Biochemist: The target is sporulation initiation phosphotransferase B from Bacillales.

Target sequence: MEERLSAQELLKYSRHDHMNTLHLIRMMLDLGKEDGVRQAIDDAVEKARHESALGAMDMPGLAVWLLTFGWRFPEYEVSLDVATDGPGDREADAEAEAFLEELFSVLQDGLSPYAEYGAQIRVKTESGAWSATFTLTGPHQLQEGLAEASPDARFTFHHSEEDGQLMMTVAGRKVDR

Starting binder: GPTIDEAIEEVTELARELRERGGGRLSREDKIRIIDLAERLMEEADEDDPFAFARYAFVVLALLLS

The predicted pose of the binder on its target:
């Protein structure tokens, strides 16, 4: 993986992705595919809603990290489900992003080029509470174990193996002011 | 270029005008007009928030469903 995407590159990729969505819908309208158009619009609305909801987390570093996950870790086929009912915890943002980047960089080093991998990512925020859960499929090499969150971190990290899937959760709660 | 909020306002106003002309519904041609404006405004947008494009797409597509 090269360097992080620059702000300009991130804006270019995001603009292009949503332009392509609108173009597809336009083409379907041109072809008069009534049933297909309705379904394609419904699907695109849901995708856009989840990506837009990342922006409402008040955790901008983590939000960008999540948006770009599939580009940075292309071995995974990614599914993203975001439910924001209020902000997360801005003060945990940088540490959470850094922890997840290190975690997945280590996991990435152990991936087999001959296996298929999936990542279902579920993100939730509610009034300062937040969580990101990664359900990973495919064989992962965990011989040295997974990193642990610092005892002083503003979040916890938990992991388990369930039906051959690696489930990992980072979660925290904003401290009252 | 327009901000994403300005682009949303322009697209929303076009959709409103087309619905009033069409008795509350958008024809296929109306939807194409809305998308064409939306694409132009998104291409021209002066924006520094990467999530704004997802928000814009959500609004534009939702206008087409109603």
């Amino acid at each position: 993986m090269e360097e992080r995407l620059s702000a300009q590159e991130l804006l270019k990729y995001s603009r292009h992705d949503h332009m392509n969505t609108l173009h597809l819908i336009r083409m379907m309208l041109d072809l008069g595919k009534e049933d297909g158009v309705r379904q394609a619009i419904d699907d695109a609305v849901e995708k856009a809603r989840h990506e837009s909801a990342l922006g409402a987390m008040d955790m901008p570093g983590l939000a960008v990290w999540l948006l770009t996950f599939g580009w940075r870790f292309p071995e995974y086929e990614v599914s993203l489900d975001v439910a924001t009912d209020g902000p997360g915890d801005r003060e945990a943002d940088a540490e959470a992003e850094a922890f997840l980047e290190e975690l997945f960089s280590v996991l990435q080093d152990g991936l087999s080029p001959y296996a298929e991998y999936g990542a279902q990512i579920r993100v939730k925020t509610e009034s300062g509470a937040w969580s990101a859960t990664f359900t990973l499929t495919g064989p992962h090499q965990l011989q040295e174990g997974l990193a642990e969150a610092s005892p002083d971190a503003r979040f916890t990290f938990h992991h388990s193996e369930e039906d051959g899937q690696l489930m990992m959760t980072v979660a925290g709660r904003k401290v009252d002011r | 270029g327009p901000t994403i909020d300005e682009a949303i306002e322009e697209v929303t106003e076009l959709a409103r005008e087309l619905r009033e002309r069409g008795g509350g519904r958008l024809s296929r041609e109306d939807k194409i007009r809305i998308i064409d404006l939306a694409e132009r405004l998104m291409e021209e947008a002066d924006e520094d928030d990467p999530f704004a494009f997802a928000r814009y797409a959500f609004v534009v597509l939702a206008l087409l469903l109603s």

All structures here are models, and the effects on binding are computed estimates that have not been tested experimentally.

What does the first change to the binder, A57→L, do?

Structural biologist: It ranks about the same as the starting design, which remains the baseline. Alanine in binder helix 3 rests against target H18, and leucine also reaches T21 and L22. Binder F53 gains H18, but binder L61 loses L22, so the gains may be offset.

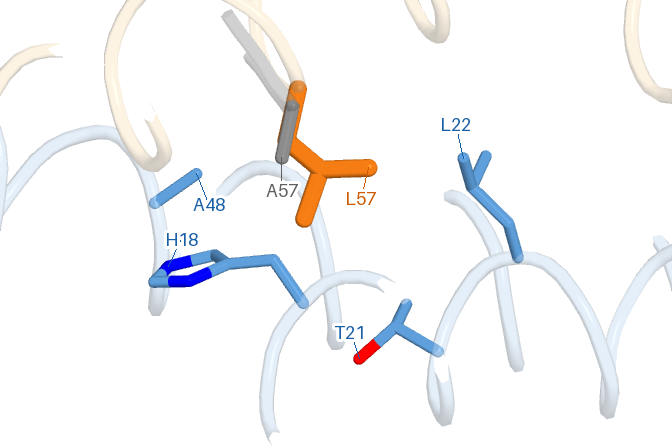
A57→L is shown with the old side chain in gray, the new one in orange, and target H18, T21, L22 and A48 in blue. Dashes in these pictures mark polar contacts in a single prediction; the text goes by what most predictions agree on, which may be fewer bonds.

Biochemist: What about I35→V in helix 2?

Structural biologist: Predicted binding is essentially unchanged. The shorter valine keeps target L22 and R26 but lets go of I25, suggesting that this contact is dispensable. Isoleucine stays.

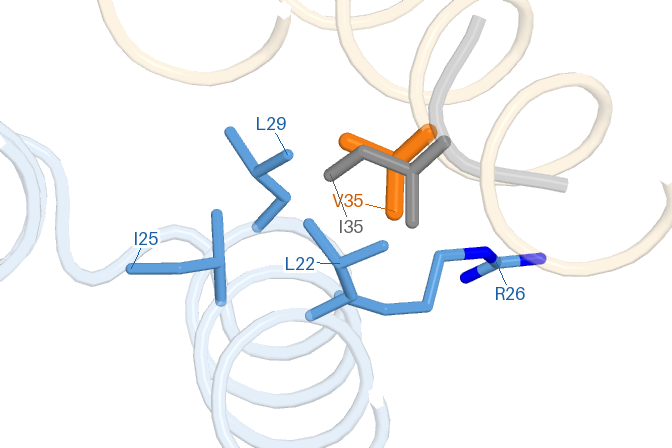
I35→V appears with target L22, I25, R26 and L29.

Biochemist: How does D49→L fare, in the loop before helix 3?

Structural biologist: It ranks level with the baseline and is not kept. Both side chains only graze target L11, and binder P50 loses its contact there, so the added hydrophobic surface apparently finds little to cover.

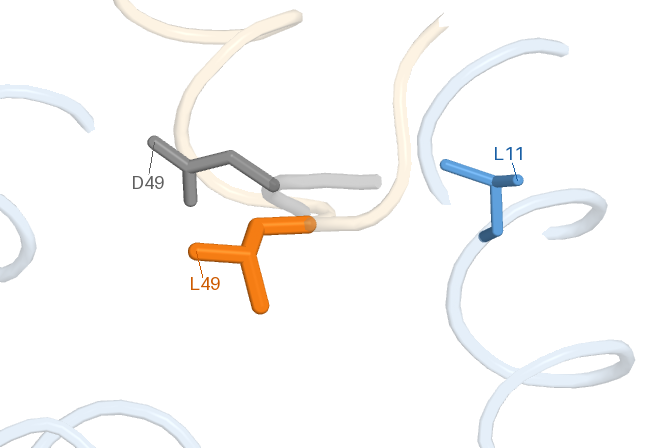
D49→L is drawn beside target L11.

Biochemist: And L64→I in helix 3?

Structural biologist: The ranking hardly moves, so leucine stays. Either isomer lies against target I41, and the branching seems to matter little.

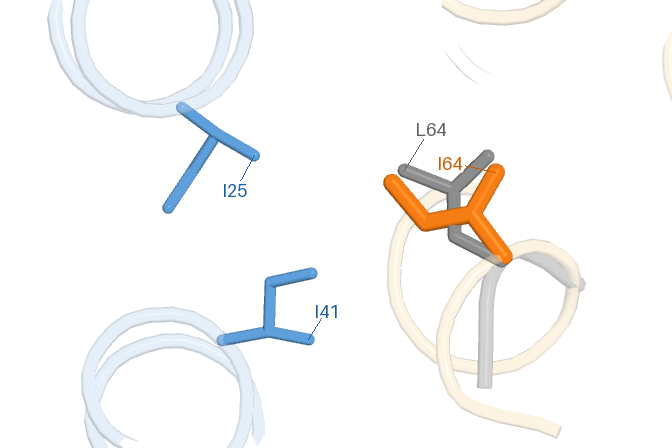
L64→I is shown with target I25 and I41.

Biochemist: What happens with A54→R in the same helix?

Structural biologist: It is predicted to impair binding and is dropped. Alanine fits among target H18, E51 and S52. Arginine keeps H18 and forms a salt bridge with E51, but loses S52, while binder F51 loses target L54 and G55. Accommodating the long side chain probably costs more than the charge pair returns.

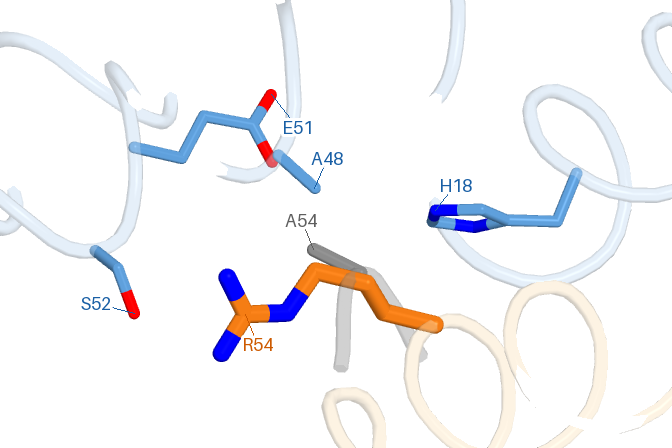
A54→R appears among target H18, A48, E51 and S52.

Biochemist: What does I32→Y do in helix 2?

Structural biologist: This trial ranks worse, so isoleucine remains. Tyrosine preserves the packing against target L29 and adds hydrogen bonds to the L29 and D30 backbones and the D30 side chain. Meanwhile, binder E39 trades its bond to the target H23 backbone for a salt bridge with R26, and binder L61 loses target L22. Those shifts may outweigh the new bonds.

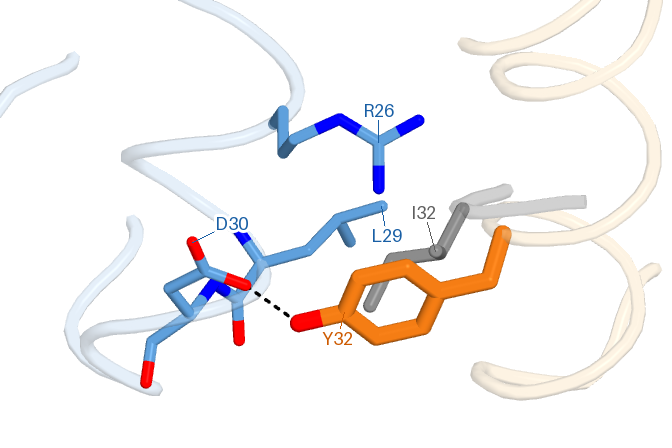
I32→Y is drawn with target R26, L29 and D30.

Biochemist: Back in helix 3, how about L64→F?

Structural biologist: Binding is predicted to stay much the same, and the baseline stands. The ring meets target I41 just as leucine does. Binder L61 picks up target I25 and binder L65 picks up V45, without evident benefit.

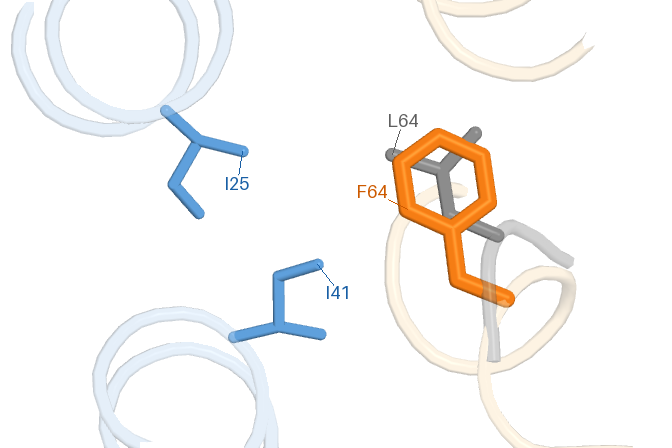
L64→F is shown beside target I25 and I41.

Biochemist: And F51→K, near the start of that helix?

Structural biologist: It is predicted to destabilize the complex severely and is discarded. Phenylalanine occupies a largely hydrophobic patch formed by target L54, G55, A63, V64 and L67. With lysine, the binder cannot be placed reliably, plausibly because a charged group is costly to bury there.

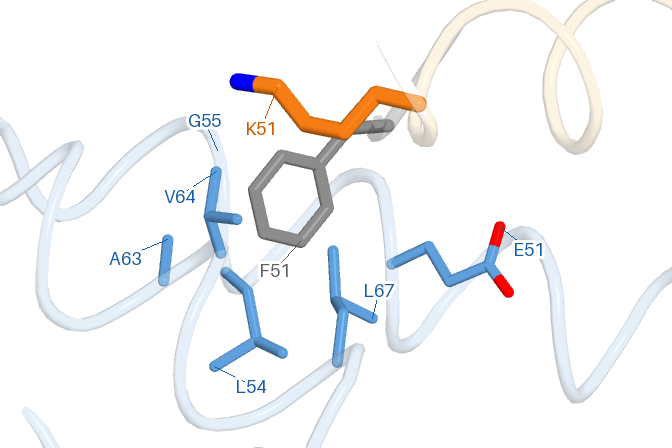
F51→K appears with target E51, L54, G55, A63, V64 and L67.

Biochemist: What comes of M42→L in helix 2?

Structural biologist: This change is predicted to improve binding and enters the baseline. Both residues lie against target R15, H18 and M19, and both hydrogen-bond to R15 through their backbone. The contacts do not explain the gain, though the less flexible leucine may give up less freedom on binding.

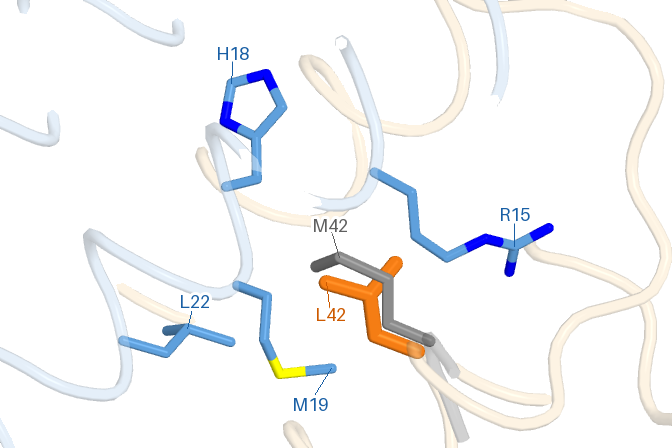
M42→L is drawn with target R15, H18, M19 and L22.

Biochemist: With L42 in place, what does A54→P do?

Structural biologist: Proline is predicted to stabilize the complex and is carried forward too. In this baseline, alanine touches target E51 and S52. Proline adds H18, and binder L61 gains target I25. A compact ring may fill space that arginine overcrowds, and proline is often tolerated near the start of a helix.

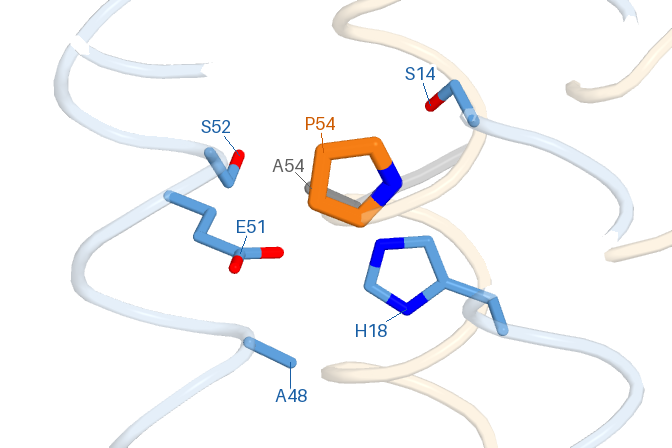
A54→P is shown among target S14, H18, A48, E51 and S52.

Biochemist: How does P50→L compare, where helix 3 begins?

Structural biologist: It ranks worse, so proline stays. Leucine retains target L10 and L11 and reaches V64, but the backbone hydrogen bond to target S14 disappears. Proline's rigidity may hold the backbone in position for that bond.

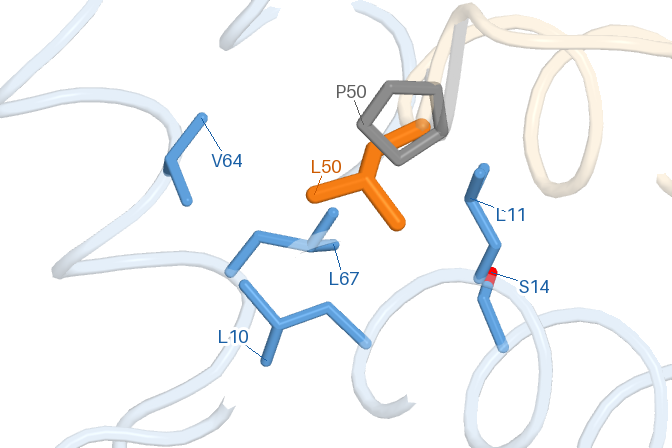
P50→L appears with target L10, L11, S14, V64 and L67.

Biochemist: Farther along the helix, what about L61→F?

Structural biologist: There is little predicted effect, and leucine is retained. Phenylalanine keeps target L22, I25 and A44 and adds T21 and V45. The site seems to have room for a ring without rewarding it.

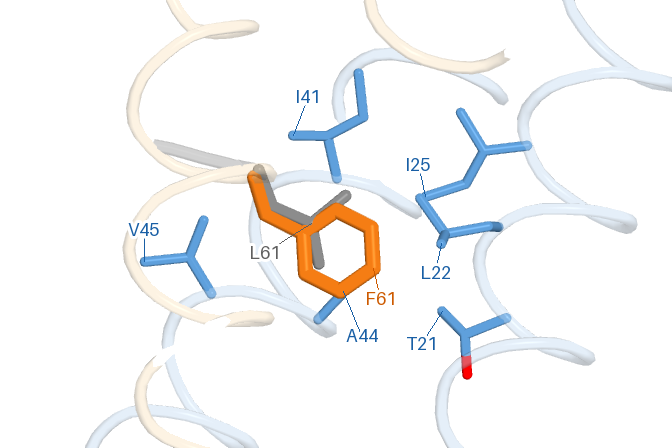
L61→F is drawn among target T21, L22, I25, I41, A44 and V45.

Biochemist: And A57→V?

Structural biologist: Valine is predicted to impair binding, so alanine remains. It extends beyond target H18 to L22 and A48, but binder I35, L42 and L61 lose target I25, H18 and L22, respectively. Since the larger leucine is tolerated in the starting design, the cause may be branching close to the backbone, which can crowd neighbors and suits a helix less well.

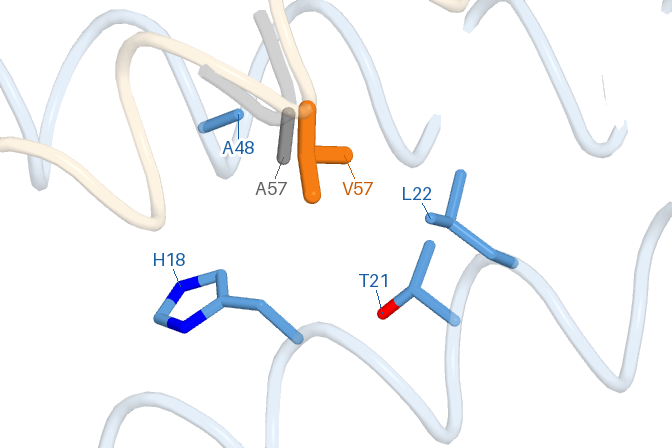
A57→V is shown with target H18, T21, L22 and A48.

Biochemist: What is the effect of E43→D in helix 2?

Structural biologist: The two rank about equally, and glutamate stays. In this baseline, either acid only skims target R15 and M19, so shortening it probably sacrifices little.

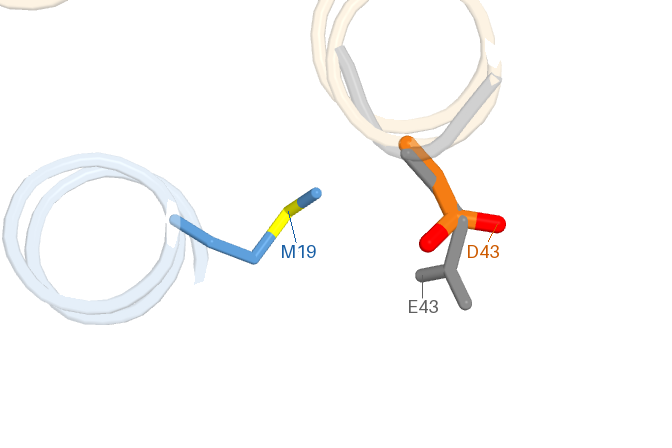
E43→D appears beside target M19.

Biochemist: How about A62→S in helix 3?

Structural biologist: It ranks better and joins L42 and P54 in the baseline. Serine adds a small polar hydroxyl, yet like alanine it makes only marginal contact with target V45. The contacts leave this gain unexplained.

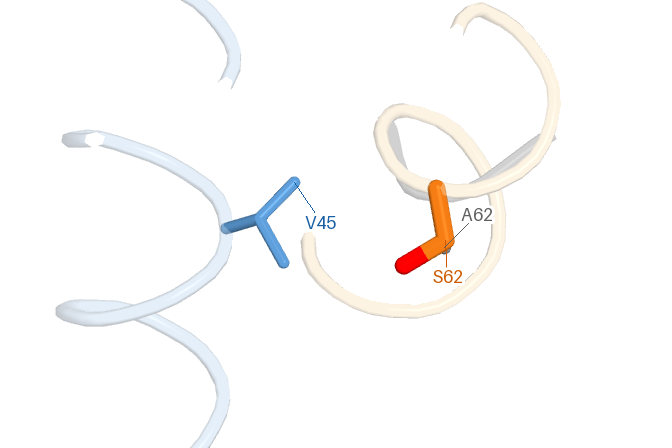
A62→S is drawn beside target V45.

Biochemist: Returning to the loop, what does D49→Y do?

Structural biologist: It ranks far worse, and aspartate is kept. Aspartate scarcely reaches target L11, yet tyrosine leaves no dependable model of the complex. Leucine's neutral result in the starting design argues against lost charge alone. The bulky ring may disturb the loop, but the contacts cannot settle that.

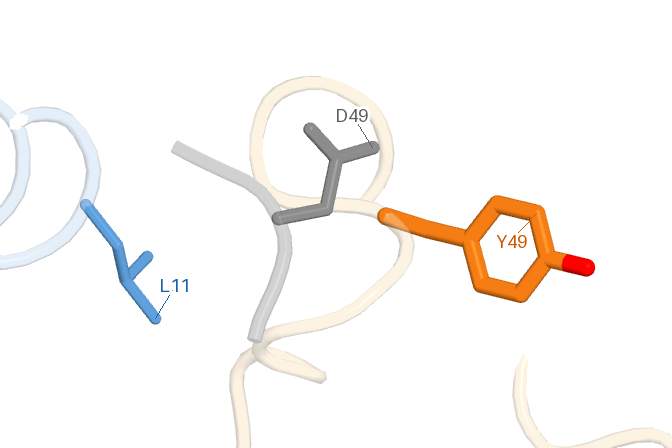
D49→Y is shown with target L11.

Biochemist: What happens with V60→G in helix 3?

Structural biologist: Glycine is predicted to destabilize the complex greatly, so valine stays. Valine only brushes target L22, and glycine has no consistent target contact. The likelier cause lies within the binder, where glycine could loosen the helix and remove internal packing.

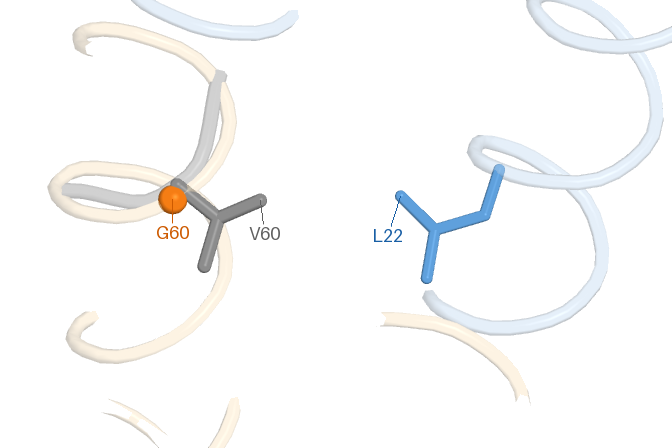
V60→G appears beside target L22.

Biochemist: And E39→D in helix 2?

Structural biologist: Predicted binding is about the same, and the baseline holds. Glutamate lies against target L22 and hydrogen-bonds to the H23 backbone. The shorter aspartate gives up both and bonds to the H23 side chain, which may compensate.

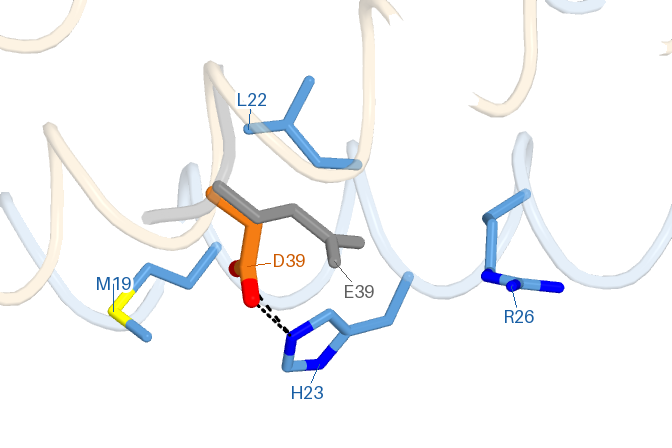
E39→D is drawn with target M19, L22, H23 and R26.

Biochemist: Which design ranks best overall?

Structural biologist: The one combining M42→L, A54→P and A62→S. It ranks far better than the start, and its interface is predicted with confidence.

Its sequence is: GPTIDEAIEEVTELARELRERGGGRLSREDKIRIIDLAERLLEEADEDDPFAFPRYAFVVLSLLLS

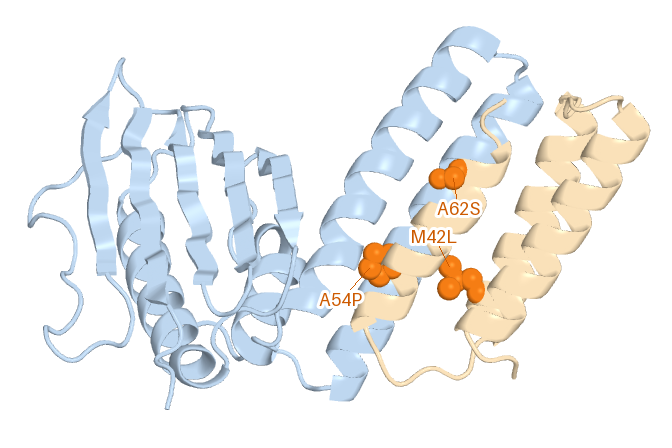
The whole complex is shown with the target in pale blue, the binder in pale orange, and the side chains that differ from the start as orange spheres.

Biochemist: So what does this target want from a binder?

Structural biologist: The predictions favor a mostly hydrophobic face built from two helices. On helix 3, binder F51 fills the patch around target L54, V64 and L67. Binder F53 lies by target S14 and R15, binder F58 covers target V45, A48 and R49, and binder L61, L64 and L65 span target L22, I25 and I41. On helix 2, binder I32 and I35 cover target L22 to L29, leucine is preferred at binder 42, and binder D36 forms a salt bridge with target R26.

They also favor proline at binder 50 and 54, serine at 62, and keeping alanine at 57 and valine at 60, while 35, 61 and 64 tolerate the other hydrophobic residues tried. They disfavor lysine at 51, arginine at 54, leucine at 50, valine at 57, tyrosine at 32 or 49, and glycine at 60. Extra contacts alone do not reliably improve predicted binding, especially when neighboring residues lose theirs.